# Mutating a nanobody against an Anaerolineales nucleotidyltransferase domain protein

The target is a nucleotidyltransferase domain-containing protein from an Anaerolineales bacterium, possibly a single domain of it.

Target sequence: MVAQPILDNIQRYIHALEQHGLSVSQVALFGSYASGQTNEWSDIDLIVISPSFDGSVSIEDVNLLWHTTLEVDNRIEPIACGQKQWQEDMVTPLLNVARREGIVIKPVAEPA

Its site combines nonpolar residues (F30, I59, V62, W66, I79, P93, L94, L95, V97) with the acidic D43, D45 and E77. The binder is a nanobody, numbered sequentially along its chain rather than by an antibody scheme.

Starting binder: EVQLVESGGGLVQAGGSLRLSCVASGIDISLYYMAWYRQPPGNERDWVATIYKRYIYYADSVKGRFTVSRDNAKNTLYLQMNSLEPEDTATYYCWDFQLKIWGQGTLVTVSS

Structure prediction before any mutation:
């Protein structure tokens, strides 16, 4: 179970990305906060899933994801992933782990 | 311009060890999901290992024998290969998951 303040910060991060012009389909929370094994140094590991990443991901895209964490919560550590890639790439281990063990969060979705 | 350059391949006897390097330029490797793949002669590329922060995954065929690591100060990804077998003969590639960029590869040949 993910603590409500973490879910709130993830939603704030998604909103900030949308304010910068990135369409976010969903995010996948994985790692310590998905498993509940957190401490004061735990990162908030997110896969940011967007159709904008289906063609290519540029250095500027990666920079946007990281710079936006400074506006919200710098424990957030984002990874860009295309929407088709999230749906179709069954060979990348981190994606498989995030699907199996992570928590998918949709924009404006109510917390679980 | 982003480049990944592998090195450290060569000819080694079965049971031996090699350490491969992948030097990245144009990106800060610590922010990226990195992987090692290999292509045995006449075969498709097979996943070997993945590293993102503390999240490290290995293919079953190399688990316990290969270790992936990185040196952020040198912007370099490593693959330590121990107890090499002839079946490990392949061209080894560094891969950036987000940017979808391959290195040029380094050939490892394990003789019996």
């Amino acid at each position: 179970m993910v603590a409500q303040p973490i879910l709130d910060n993830i939603q704030r991060y998604i909103h900030a990305l949308e304010q910068h012009g990135l369409s976010v389909s969903q995010v996948a929370l994985f790692g310590s906060y998905a498993s509940g094994q957190t401490n004061e140094w735990s990162d908030i590991d997110l896969i940011v899933i967007s159709p904008s990443f289906d063609g290519s991901v540029s250095i500027e895209d990666v920079n946007l994801l990281w710079h936006t964490t400074l506006e919200v919560d710098n424990r957030i550590e984002p990874i860009a992933c295309g929407q088709k890639q999230w749906q179709e790439d069954m060979v990348t281990p981190l994606l498989n782990v995030a699907r199996r063990e992570g928590i998918v969060i949709k924009p404006v979705a109510e917390p679980a | 311009e982003v480049q990944l350059v592998e090195s450290g391949g060569g000819l080694v006897q079965a049971g031996g060890s090699l350490r491969l390097s992948c030097v990245a330029s144009g990106i800060d490797i610590s922010l990226y999901y990195m992987a090692w793949y290999r292509q045995p002669p006449g075969n498709e590329r097979d996943w070997v290992a993945t590293i993102y922060k503390r999240y490290i995954y290995y293919a079953d065929s190399v688990k316990g024998r290969f270790t992936v690591s990185r040196d952020n100060a040198k912007n370099t990804l490593y693959l330590q290969m121990n107890s090499l077998e002839p079946e490990d003969t392949a061209t080894y590639y560094c891969w950036d998951f987000q940017l979808k960029i391959w290195g040029q590869g380094t050939l490892v040949t394990v003789s019996s």

All structures and binding changes here are computed, and none is confirmed by measurement. Each mutant is built on the best design so far, the incumbent, which is initially the starting binder.

## 1. Y57F

The Y57F mutant looks, by prediction, like neither a better nor a worse binder than the incumbent. In CDR2, phenylalanine rests on target P93, L94 and V97 just as tyrosine does, suggesting the hydroxyl is dispensable. Y57 stays.

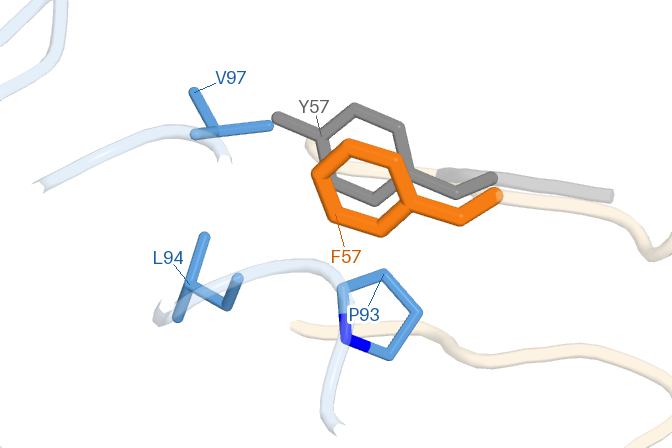
Y57F beside target P93, L94 and V97, with the old side chain gray, the new one orange and target residues blue. Throughout, dashed lines are the polar contacts of just the one model drawn; the discussion ignores those that don't recur across predictions.

## 2. K53Y

Owing to K53Y, the complex is predicted to weaken. The CDR2 lysine forms salt bridges with target D43, D45 and E77, which neutral tyrosine cannot replace. The mutant cannot be placed with confidence, so lost charge pairing is only an inference. K53 stays.

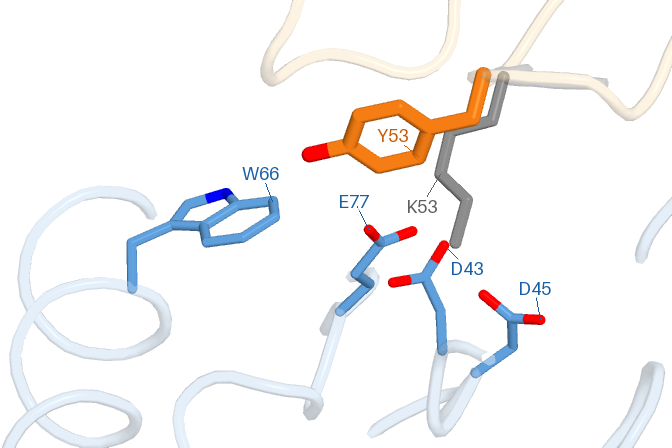
K53Y with target D43, D45, W66 and E77.

## 3. Y57G

Against the incumbent, Y57G likely ties on predicted binding. Glycine gives up target L94 and V97 and only grazes P93. Elsewhere, binder F97 reaches target C81, and binder K100 hydrogen-bonds to the backbone of target F53 and G55, perhaps compensating. Y57 is kept.

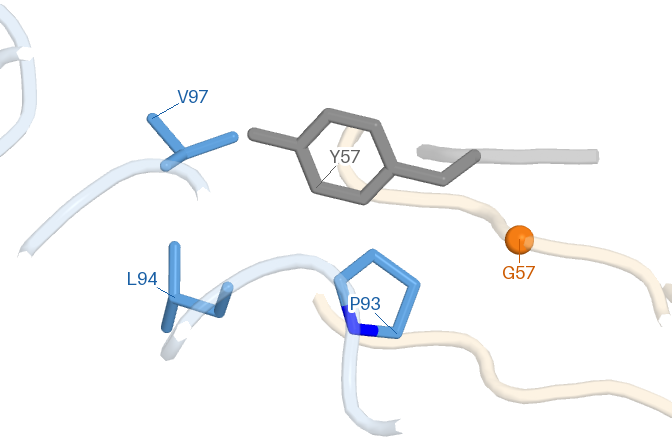
Y57G with target P93, L94 and V97.

## 4. Y52E

Relative to the incumbent, Y52E is expected to bind far worse. The CDR2 tyrosine lies against target I79 and L94, while the mutant has no reliable pose. A carboxylate probably suits neither these greasy residues nor the nearby target E77. Y52 stays.

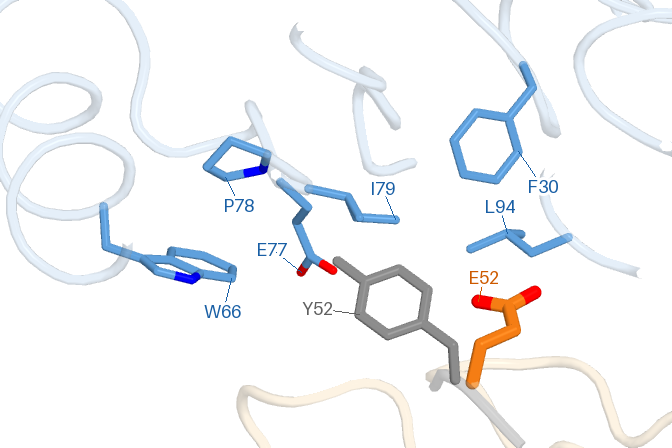
Y52E with target F30, W66, E77, I79 and L94.

## 5. Y55V

If Y55V is engineered into this binder, the target is predicted to find it a looser partner. This CDR2 tyrosine touches target F30, G31, D45 and L94 and hydrogen-bonds to D45. Valine is shorter and lacks a hydroxyl, a plausible cause, though its placement is uncertain. Y55 stays.

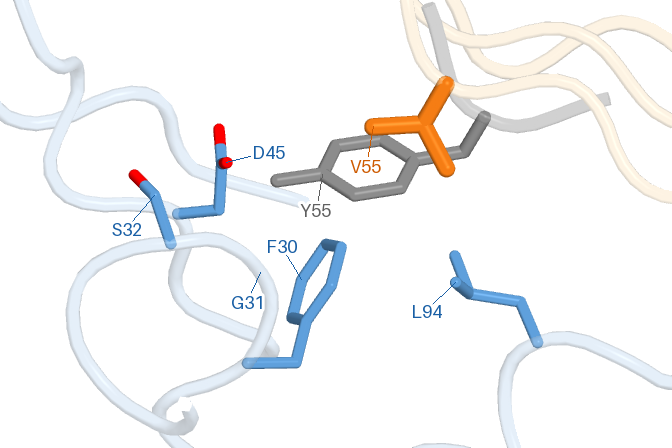
Y55V with target F30, G31, D45 and L94.

## 6. F97R

The F97R mutant is modelled as a far worse binder than the incumbent. The CDR3 phenylalanine nestles among target I79, Q85, T92 and L95. No dependable pose emerges with arginine, whose charge would presumably be costly to bury there. F97 stays.

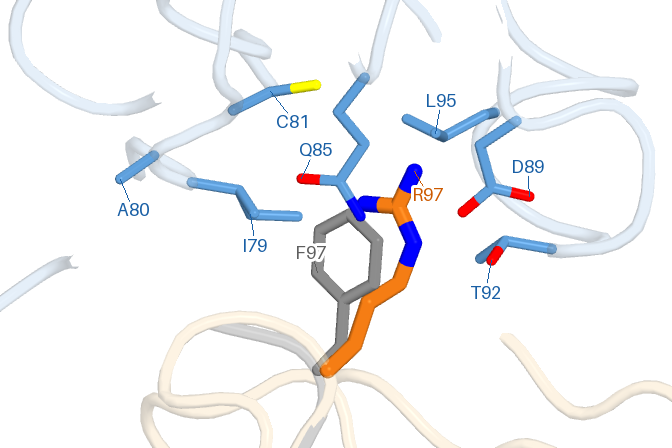
F97R, laid onto the earlier design's pose, with target I79, Q85, T92 and L95.

## 7. Y55S

With Y55S, the modelled complex weakens, and its geometry is uncertain. Serine has a hydroxyl, but probably cannot reach target D45 or cover F30 and L94. Together with valine, this suggests that tyrosine's size matters. Y55 is retained.

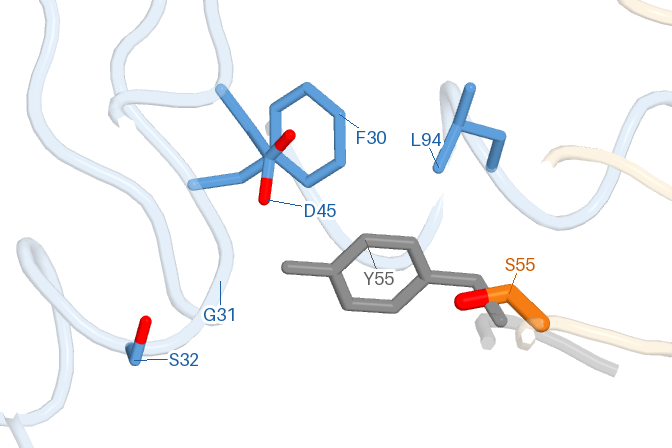
Y55S with target F30, G31, D45 and L94.

## 8. Y33S

Against the incumbent, Y33S is predicted to tie. The CDR1 tyrosine contacts target T92 and L94 and hydrogen-bonds to the L94 backbone, whereas serine merely brushes L94. Those contacts apparently contribute little. Y33 stays.

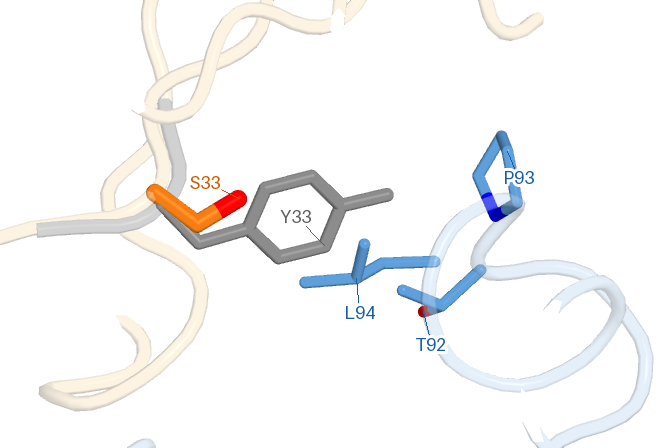
Y33S with target T92, P93 and L94.

## 9. K53R

Relative to the incumbent, K53R is expected to bind better. Arginine keeps the packing and salt bridge with target E77 but gives up lysine's bridges to D43 and D45. Its flat guanidinium may pair especially well with E77, although the contacts alone do not explain the gain. This mutant becomes the incumbent.

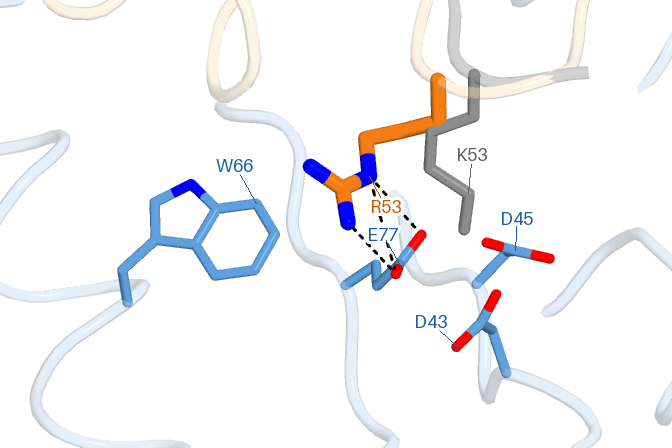
K53R with target D43, D45, W66 and E77.

## 10. Y52W

With Y52W built in, the target is predicted to find the binder a far tighter partner. Tyrosine touches target I79 and L94 and hydrogen-bonds to the P78 backbone. Tryptophan loses that bond but spreads across F30, W66, E77, P78, I79 and L94, so the larger ring probably fills this largely nonpolar pocket better. The backbone of binder L31 also gains a hydrogen bond to target W66. The incumbent is now K53R+Y52W.

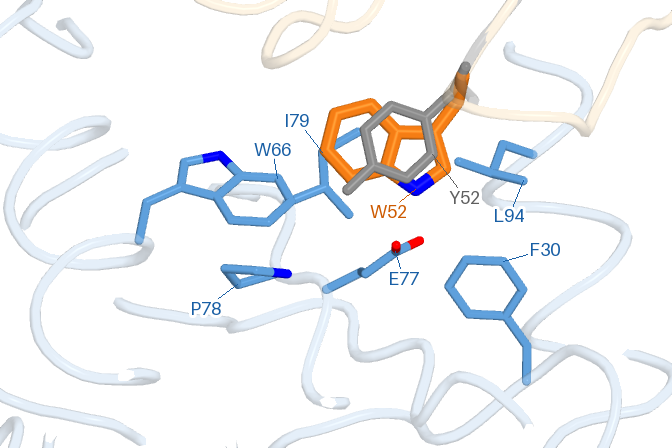
Y52W with target F30, W66, E77, P78, I79 and L94.

## 11. Y33N

The Y33N mutant looks level with the incumbent in predicted binding. Asparagine still touches target L94 but loses T92 and the backbone hydrogen bond, while binder Y55 gains a bond to the backbone of target S32. Position 33 again seems tolerant, and tyrosine stays.

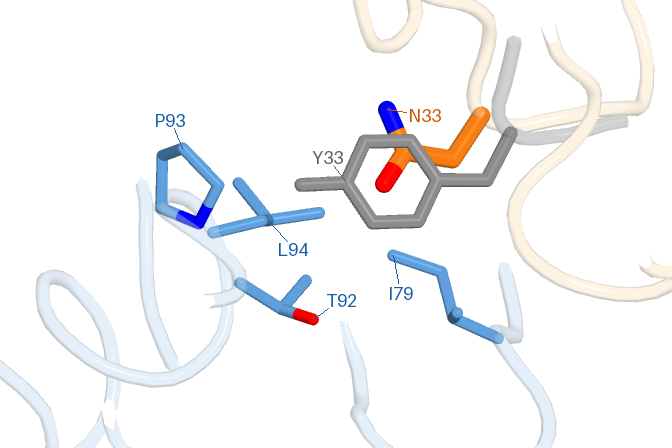
Y33N with target I79, T92, P93 and L94.

## 12. L99S

Owing to L99S, the complex is predicted to weaken greatly. The CDR3 leucine leans on target S58 and I59, whereas serine only skims S56 and V57. Binder I27 loses target I59, and binder L31 loses its hydrogen bond to W66. A new backbone bond between binder Q98 and target V57 evidently does not compensate. Leucine may steady this edge of the interface, and it stays.

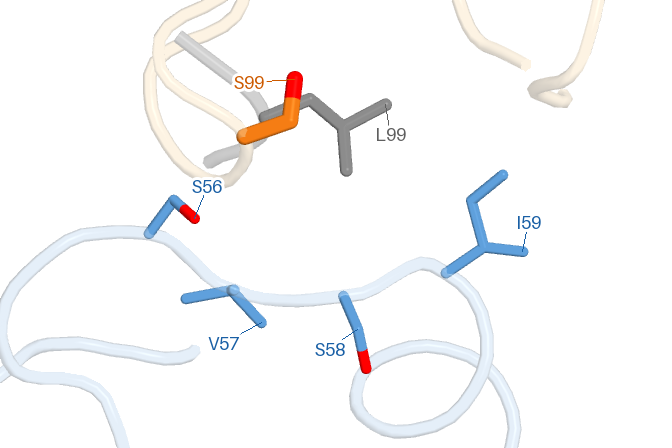
L99S with target S56, V57, S58 and I59.

## 13. R53Y

Against the incumbent, R53Y loses heavily on predicted binding. Like arginine, tyrosine lies against target W66 and E77, but the E77 salt bridge disappears, as does the contact of binder L99 with target I59. Together with K53Y, this points to a need for positive charge. R53 stays.

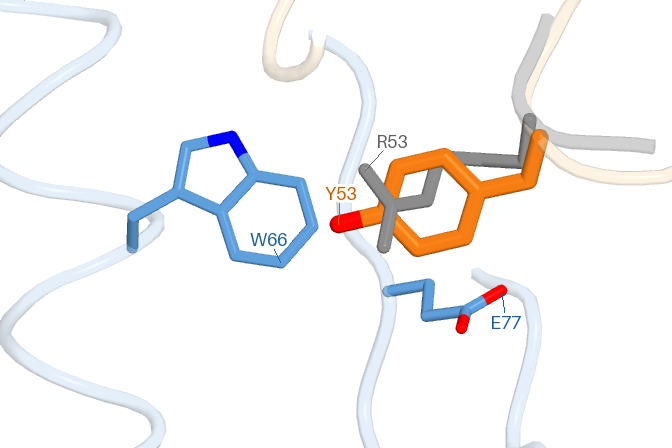
R53Y with target W66 and E77.

## 14. W52A

Relative to the incumbent, W52A is expected to bind far worse. The mutant's pose is unresolved, but a methyl group could hardly span target F30, W66, I79 and L94 as the indole does. The pocket probably needs that bulk, and W52 stays.

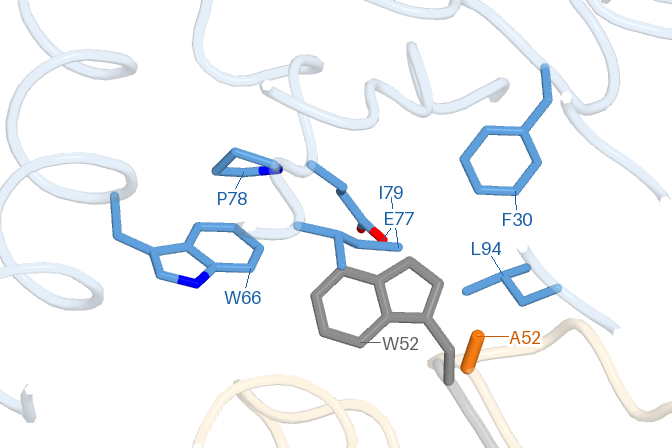
W52A with target F30, W66, E77, P78, I79 and L94.

## 15. Y57L

If Y57L is introduced, the target should find the binder a tighter partner, by prediction. Leucine meets the same target P93, L94 and V97 as tyrosine, and binder Q98 gains packing against target A80. A branched side chain may fit this patch better, but the earlier tie with glycine leaves the cause unclear. The incumbent is now K53R+Y52W+Y57L.

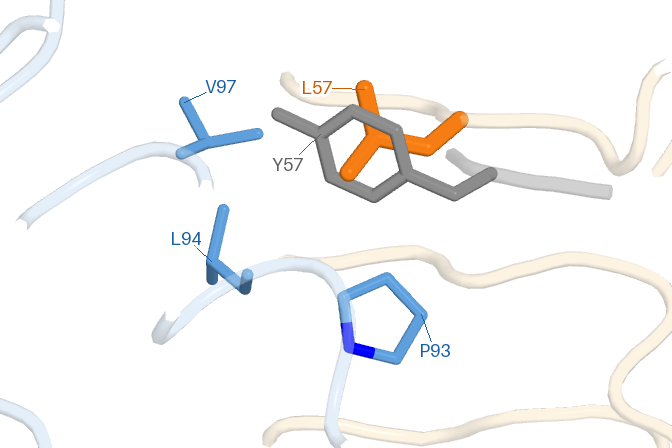
Y57L with target P93, L94 and V97.

## 16. Y33N

On this background, Y33N is modelled as no better or worse than the incumbent. Tyrosine now contacts target I79 as well as T92 and L94. Asparagine retains only I79 and loses the L94 backbone bond, again at no evident cost. Y33 stays.

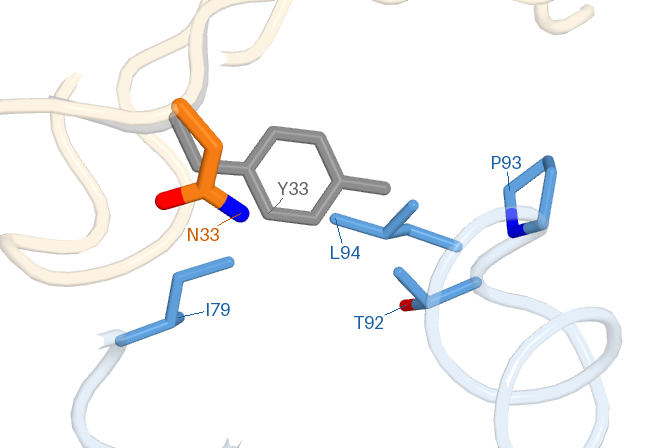
Y33N with target I79, T92, P93 and L94.

## 17. F97V

Owing to F97V, the computed complex weakens. Valine loses target I79, Q85 and L95 and hardly reaches T92. Packing also lapses between binder Y33 and target I79, and between binder Q98 and target A80. Read with F97R, this suggests the position needs both bulk and nonpolar character. F97 stays.

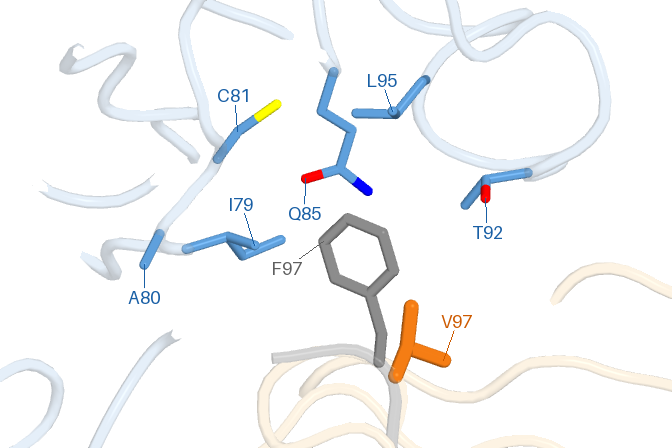
F97V with target I79, A80, Q85, T92 and L95.

## 18. L31V

Against the incumbent, L31V is predicted to lose by a wide margin. In CDR1, both residues touch target W66 and hydrogen-bond to it through their backbone. Only the packing of binder Q98 on target A80 is lost, so the contacts do not explain so large a drop. L31 stays.

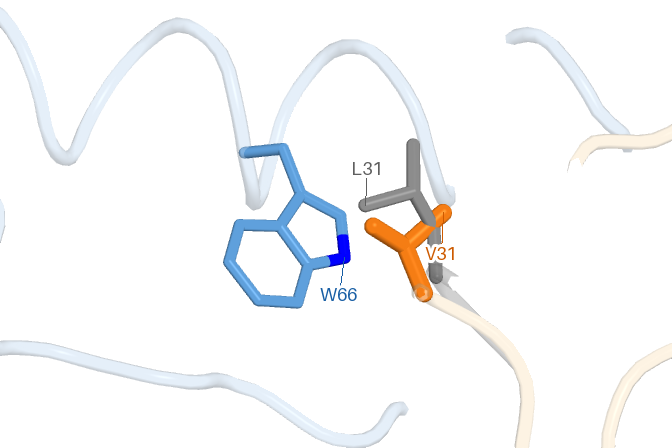
L31V with target W66.

## The final design

The best design is Y52W+K53R+Y57L, predicted to bind far better than the starting binder, with a confidently modelled interface.

Final binder: EVQLVESGGGLVQAGGSLRLSCVASGIDISLYYMAWYRQPPGNERDWVATIWRRYILYADSVKGRFTVSRDNAKNTLYLQMNSLEPEDTATYYCWDFQLKIWGQGTLVTVSS

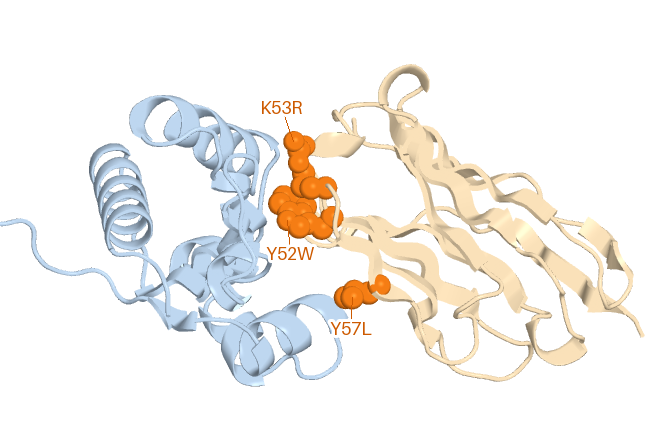
The final complex, with the target pale blue, the binder pale orange and the side chains of Y52W, K53R and Y57L as orange spheres.

## What this target wants

The predictions favor large nonpolar rings at the center: tryptophan at binder position 52, against target F30, W66, I79 and L94, and phenylalanine at 97, against target I79, T92 and L95. Small or charged replacements fare worse at both. At binder position 53 they favor a positive charge facing target E77, preferably arginine, and disfavor tyrosine.

Leucine is preferred at binder position 99 beside target S58, at 31 against target W66, and at 57 over target P93, L94 and V97. Serine at 99 and valine at 31 are best avoided, whereas 57 is forgiving.

Binder Y55 is favored over valine or serine, though both were tried only on the starting design; in the final model Y55 makes no clear contact and W52 hydrogen-bonds to target D45. Binder position 33 accepts serine or asparagine with little predicted change.